Side-chain substitutions in a nanobody against a YCII-related protein

The target is a YCII-related domain-containing protein from Microbacteriaceae: MKVMLMMWSDGSYAGGGSAEDYAAWADYGASLRDDGIFVASGQFAEAGGGVSITTDPSTPDGPAGTTPARAGLVGYYLLDCSSHDEAVRAARRAPLYGSVEVRELAKY

The starting nanobody, numbered sequentially along its chain like the target, is: EVKLVESGGGLVQPGGSLRLSCAASGSTFRLRAMGWYRQTPGKQRDLVADITTSGSTNYGDSVKGRFTISRDNTKNTVYLQMNSLKPEDTAVYYCYGAVGPFEPYWGQGTQVTVSS

The two are predicted to dock like this:
């Protein structure tokens, strides 16, 4: 099953990290590969933050609402897990100060 | 957007030395940390060493005192000086580079073999 992990930081890494902090993330990424569940990941750009665009398909040329995206989302992992429990265990071991949101991708 | 290329691996006798290099290319101004992991067949990758742009270092317990990590920020290159090599140091050595505290970029790996 394909699972998205959305990585929500509490801001503890403001100003950078130690060599040990970077090693913990490298260990985590290595563990996902060694378990055979890693598919993809991405880290979002820090500067400028994101934007949220409100859309209305009935008025595509109308004014679009633009607001700053919700702060804290620093990146994602895409995993291929054998079960929901495997995905939750993978999320629990992430070295993130914050929270990990676990979402299963639909199968059709 | 960051590519990592390892070099300097090879075959060496116990007690010998090797120097590994890892050159980063692409959007390299954002690499806050670089380092090395190693893996033997059937085992998980183990930390060897890493170093930040500020000079913070971290070593795996089995290599402390024998290995030295250093970095050239002008060349975006990390070096691993490996002295007093032992047969248990035989592994594939992977370079990594991190933009921030998150999933790093990984190199392809270079083989180090220490045999009597």

Every structure and outcome here is a computed view of the interface, and none is a laboratory result.

Candidate 1. E103Y replaces a CDR3 glutamate that forms a salt bridge with target R33 and lies against target S41 and Y77. We would expect weaker binding than for the reference, the best design so far, which here is the starting nanobody. The variant cannot be placed reliably on the target. A bulky, neutral ring may suit this spot less well than a flexible acid.

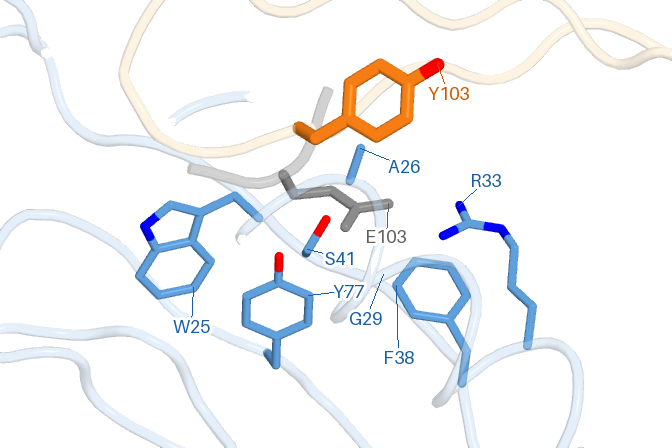
E103Y near target R33, S41 and Y77, with the old side chain gray, the new one orange and target residues blue. In every panel, a dashed line is a polar contact in that particular model; the description keeps to bonds found in a majority of the models.

Candidate 2. R32F and F102L are made together. In CDR1, R32 touches target Y22 and pairs with target E46. In CDR3, F102 rests on the target's helical W25 and strand residues M7, G42, Q43 and G75 to Y77. Predicted affinity goes down. No dependable binding mode emerges, and either the lost charge or the lost ring at 102 could be responsible.

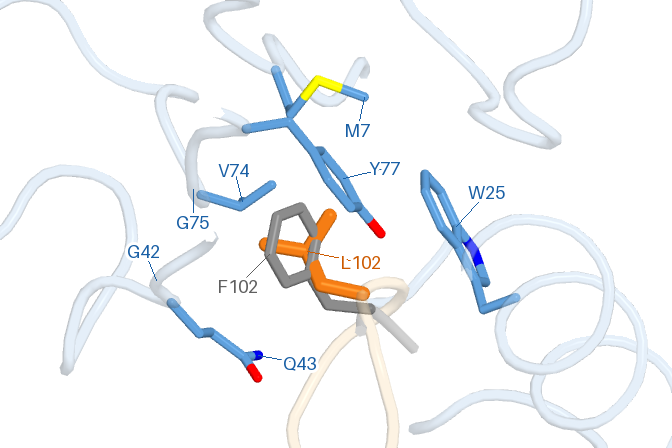
F102L among target M7, W25, Q43 and Y77.

Candidate 3. T52N changes a CDR2 threonine lying against target A19 and Y22, and P104T changes a CDR3 proline touching target A26. Computed affinity stands above that of the reference, and both substitutions are carried forward. N52 hydrogen-bonds to the backbone of target G17, while T104 only grazes target R33. Binder P101 trades target Y13 for W25, and the backbone of F102 gains a hydrogen bond to target S41. Binder E103 loses its contact with S41 and its salt bridge, so that ion pair appears dispensable. Removing the proline may let CDR3 settle differently, though this candidate alone cannot separate the two substitutions.

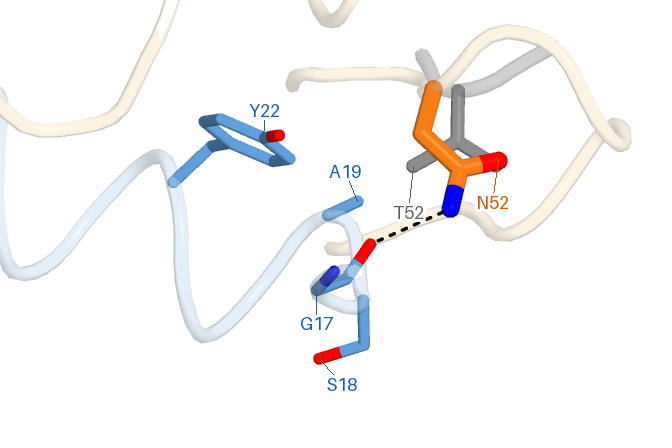
T52N beside target G17, S18, A19 and Y22.

Candidate 4. Y96D and F102V replace two aromatic residues of CDR3. Y96 leans on target A26, while F102 contacts target M7, W25, V74, G75, Y77 and Q43 and makes backbone hydrogen bonds to S41 and Q43. In the prediction, the variant underperforms the reference by a wide margin. Its position on the target is uncertain. Both substitutions remove nonpolar surface, and the aspartate also brings charge to a nonpolar contact, so either could explain the loss.

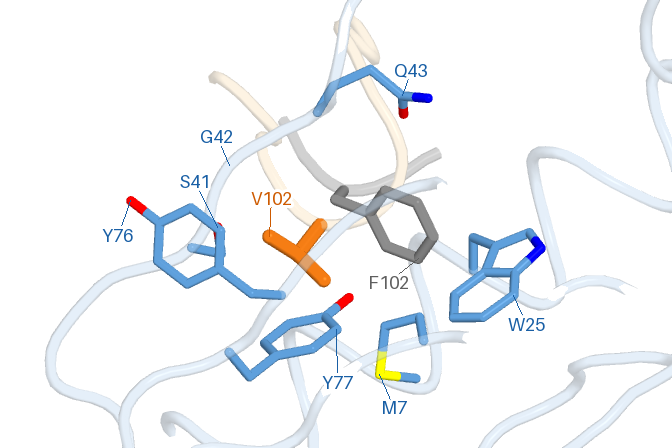
F102V laid onto the earlier design's pose, near target M7, W25, Q43 and Y77.

Candidate 5. A33S alters a CDR1 alanine in contact with target Y22, and I51F alters a CDR2 isoleucine that just brushes target A19. The binder's modelled hold on the target is much weaker, with no clear bound arrangement. Serine puts a polar group against a ring, and phenylalanine may crowd the nanobody's own core, but their effects cannot be told apart.

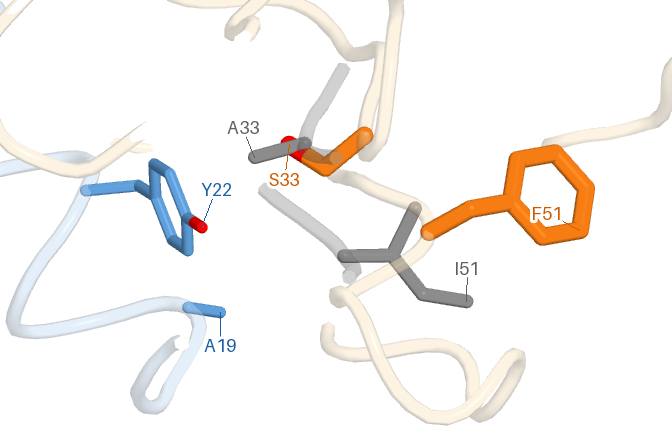
A33S and I51F with target A19 and Y22.

Candidate 6. D50E lengthens a CDR2 aspartate that touches target A19 and A23 and hydrogen-bonds to the backbone of A23. We would expect binding to be far weaker than the reference's. The prediction does not settle on a pose. Since the charge is unchanged, the likely problem is reach: an extra methylene may not fit so close to the target helix.

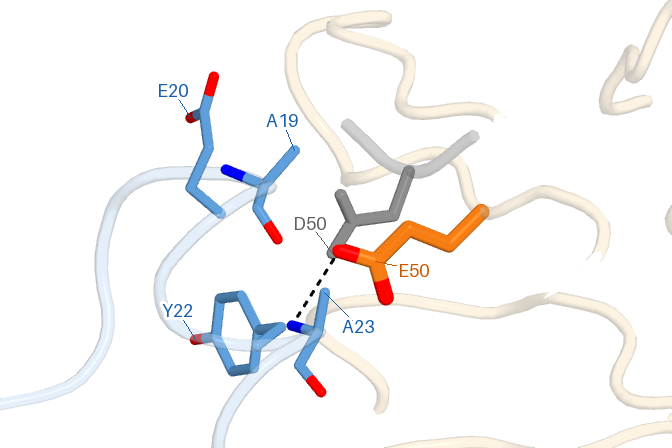
D50E beside target A19, E20, Y22 and A23.

Candidate 7. S56R replaces a CDR2 serine hydrogen-bonded to the backbone of target A19, and F102Y adds a hydroxyl to the ring lying between target W25 and the strands. Predicted affinity falls sharply. R56 touches target S18 but lacks the hydrogen bond. Y102 keeps the strand contacts and adds a backbone hydrogen bond with target G42, yet loses W25, while binder P101 regains target Y13. The new contacts evidently do not compensate, and either substitution may be the costly one.

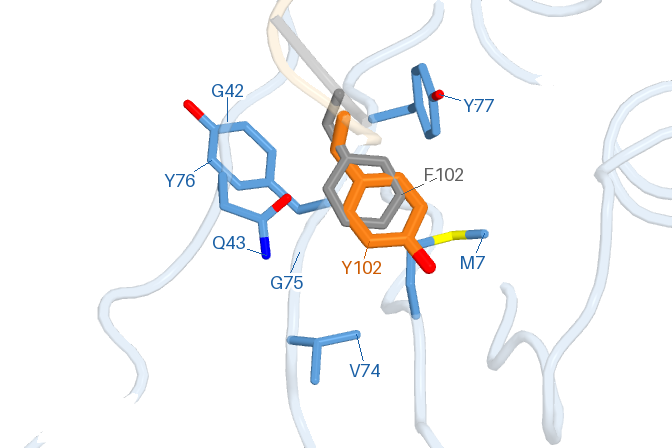
F102Y among target M7, G42, Q43, V74 and Y77.

Candidate 8. R32Y replaces the CDR1 arginine resting on target Y22, and G100Y replaces a CDR3 glycine that scarcely reaches target Y22 and Q43. Computed affinity stands far below that of the reference, and no trustworthy complex results. Position 100 may need glycine's small size or backbone freedom. However, this is also the second loss involving a ring at 32, and neither substitution is tested alone.

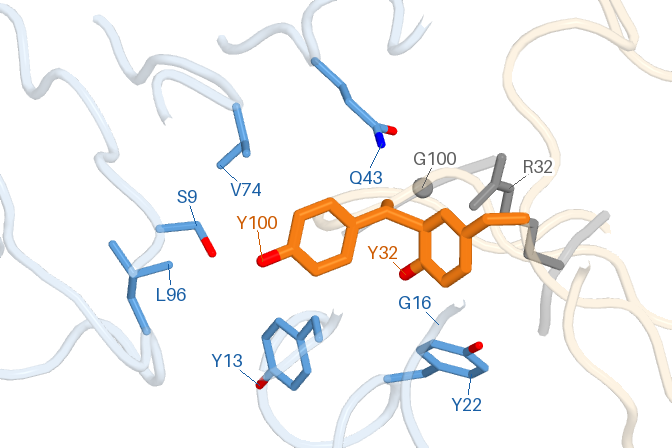
G100Y and R32Y near target Y13, Y22, Q43 and V74.

Candidate 9. N58P changes a CDR2 asparagine lying against target A19 and E20, at the start of the helix. The variant is predicted to underperform the reference greatly. Its binding mode is unresolved. Proline lacks a backbone NH and restricts the chain, so it may distort the nanobody strand that faces the helix.

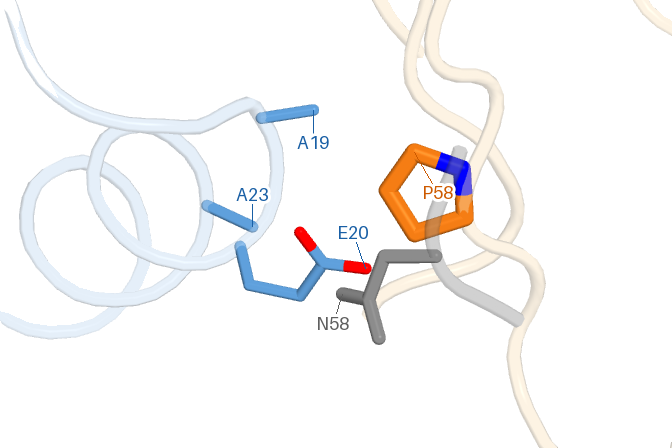
N58P beside target A19, E20 and A23.

Candidate 10. P101G removes the CDR3 proline ring that rests on target W25. The binder's predicted hold on the target is weaker. G101 makes a backbone hydrogen bond to target Q43 but no longer covers W25. The hydrogen bond apparently does not repay the loss of nonpolar contact, and the loop may also become more mobile.

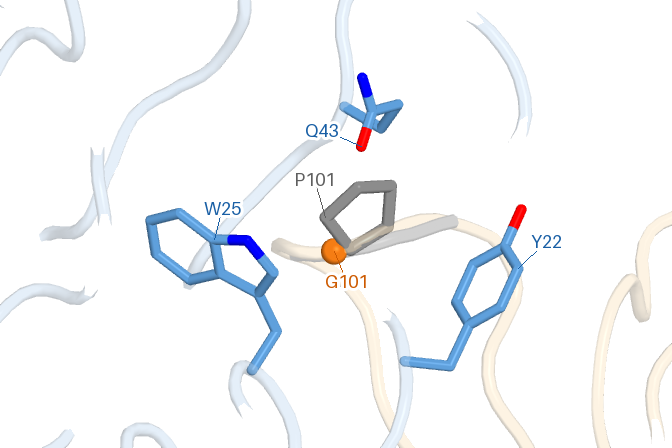
P101G near target Y22, W25 and Q43.

Candidate 11. A33W greatly enlarges the CDR1 alanine touching target Y22. We would expect weaker binding than for the reference. W33 reaches both A19 and Y22 of the target, but its neighbors suffer: framework Y37 loses its hydrogen bond to the backbone of target A23, framework L47 leaves A23, and binder D50 leaves A19. The indole probably props the helix away from the nanobody.

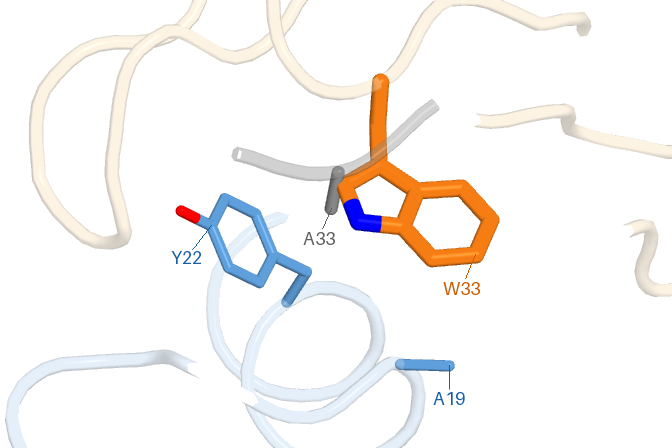
A33W against target A19 and Y22.

Candidate 12. Y96K replaces the CDR3 tyrosine that leans on target A26. Predicted affinity drops steeply, and the variant has no reliable placement. This single substitution shows that position 96 matters in its own right. Together with the loss seen in the variant carrying Y96D, it suggests that the target's alanine is better covered by a ring than by a charge of either sign.

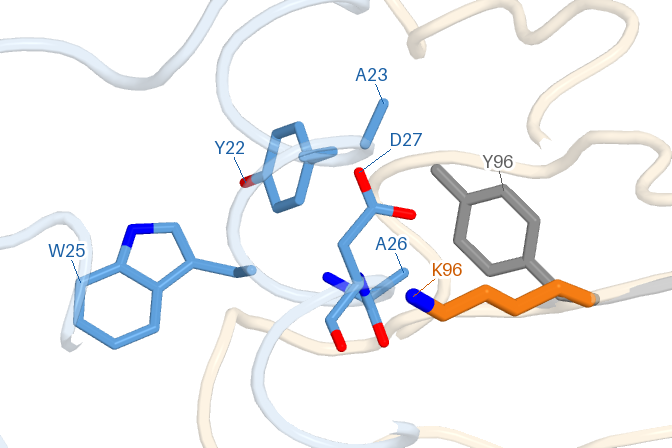
Y96K laid onto the earlier design's pose, near target A23, W25, A26 and D27.

Candidate 13. N52T restores the original CDR2 threonine in place of the asparagine hydrogen-bonded to the backbone of target G17. Computed affinity stands above that of the reference, and the substitution is kept. T52 fits against target S18, A19 and Y22, where its compact, branched side chain seems worth more than the hydrogen bond. The design now differs from the start only by P104T, which therefore accounts for the gain in candidate 3.

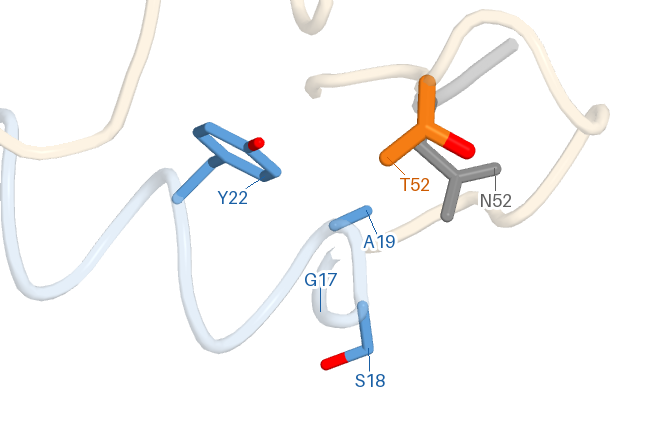
N52T beside target G17, S18, A19 and Y22.

Candidate 14. P101F replaces the CDR3 proline, which now touches target Y22 and W25. The variant is predicted to outperform the reference and takes its place. F101 keeps both contacts, extends to target Y13, G17 and D21, and makes a backbone hydrogen bond to target Q43. Glycine makes that bond too, so the gain probably comes from the ring filling an aromatic-lined space between the target's loop and helix.

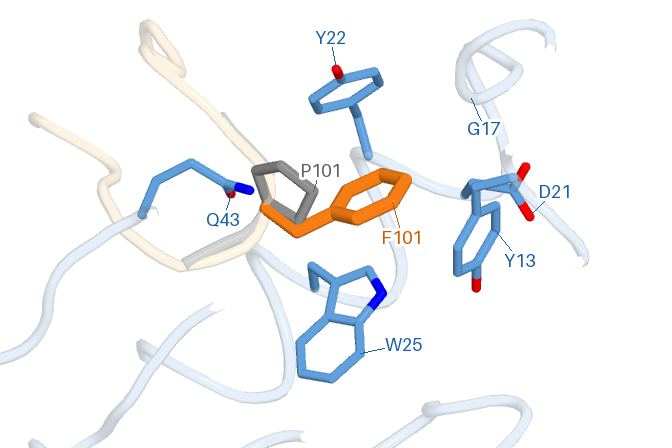
P101F among target Y13, G17, D21, Y22, W25 and Q43.

Candidate 15. S54D in CDR2 and V99T in CDR3 change two residues with no persistent target contact. The binder's modelled hold is essentially unchanged, and neither substitution is kept. Both new side chains also stay clear of the target, which probably explains the tolerance. Binder E103 picks up contacts with target G42 and Q43, without evident benefit.

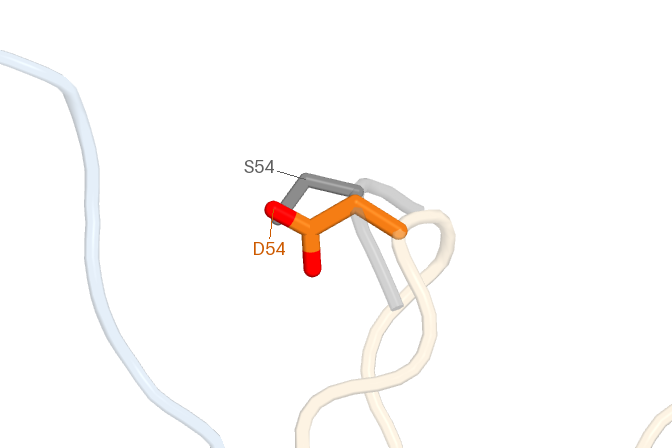
S54D, with no target residue close enough to be drawn.

Candidate 16. S56D replaces the CDR2 serine hydrogen-bonded to the backbone of target A19. We would expect binding on par with the reference's, and the serine stays. D56 preserves the hydrogen bond, which suggests that either short polar side chain can accept it from an exposed backbone NH at the start of the helix.

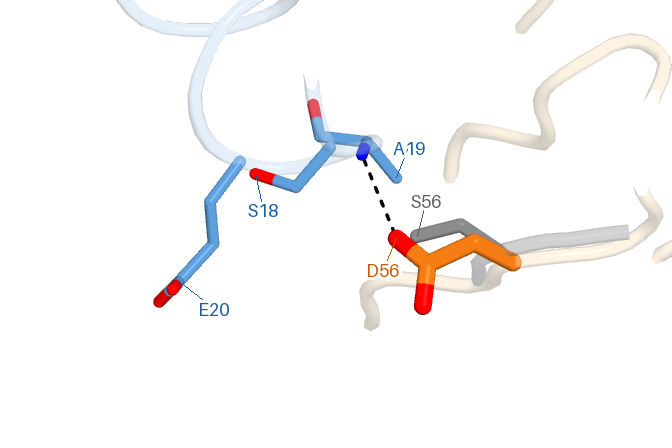
S56D beside target S18, A19 and E20.

The best design overall is candidate 14, which carries P101F and P104T. It is predicted to bind far better than the starting nanobody, with moderate confidence in the modelled interface. Its sequence is: EVKLVESGGGLVQPGGSLRLSCAASGSTFRLRAMGWYRQTPGKQRDLVADITTSGSTNYGDSVKGRFTISRDNTKNTVYLQMNSLKPEDTAVYYCYGAVGFFETYWGQGTQVTVSS

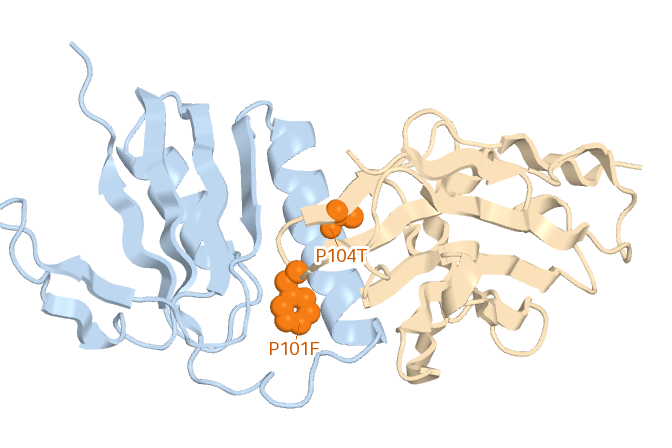
The whole final complex, with the target pale blue, the binder pale orange and the side chains that differ from the start as orange spheres.

The predictions favor a binder that places aromatic rings beside the target's W25 and lies close along its helix. Phenylalanine at binder position 101 fills the space by target Y13, Y22 and W25, while F102 spans W25 and the strand surface around M7, V74 and Y77. Every variant that changes F102 fares worse, although each also carries another substitution. Threonine is preferred to proline at 104, despite making no lasting contact.

Along the helix, the predictions favor a ring at binder position 96, which joins framework Y37 and W106 over target A26. Nearer the start of the helix, they favor compact binder side chains: alanine at 33, aspartate at 50, threonine at 52, and serine or aspartate at 56. They argue against charge at 96, extra bulk at 33 or 50, proline at 58, glycine at 101 and tyrosine at 103, and give no support to rings at 32, 51 or 100. In these models, an added contact helps little if it costs the close packing around it.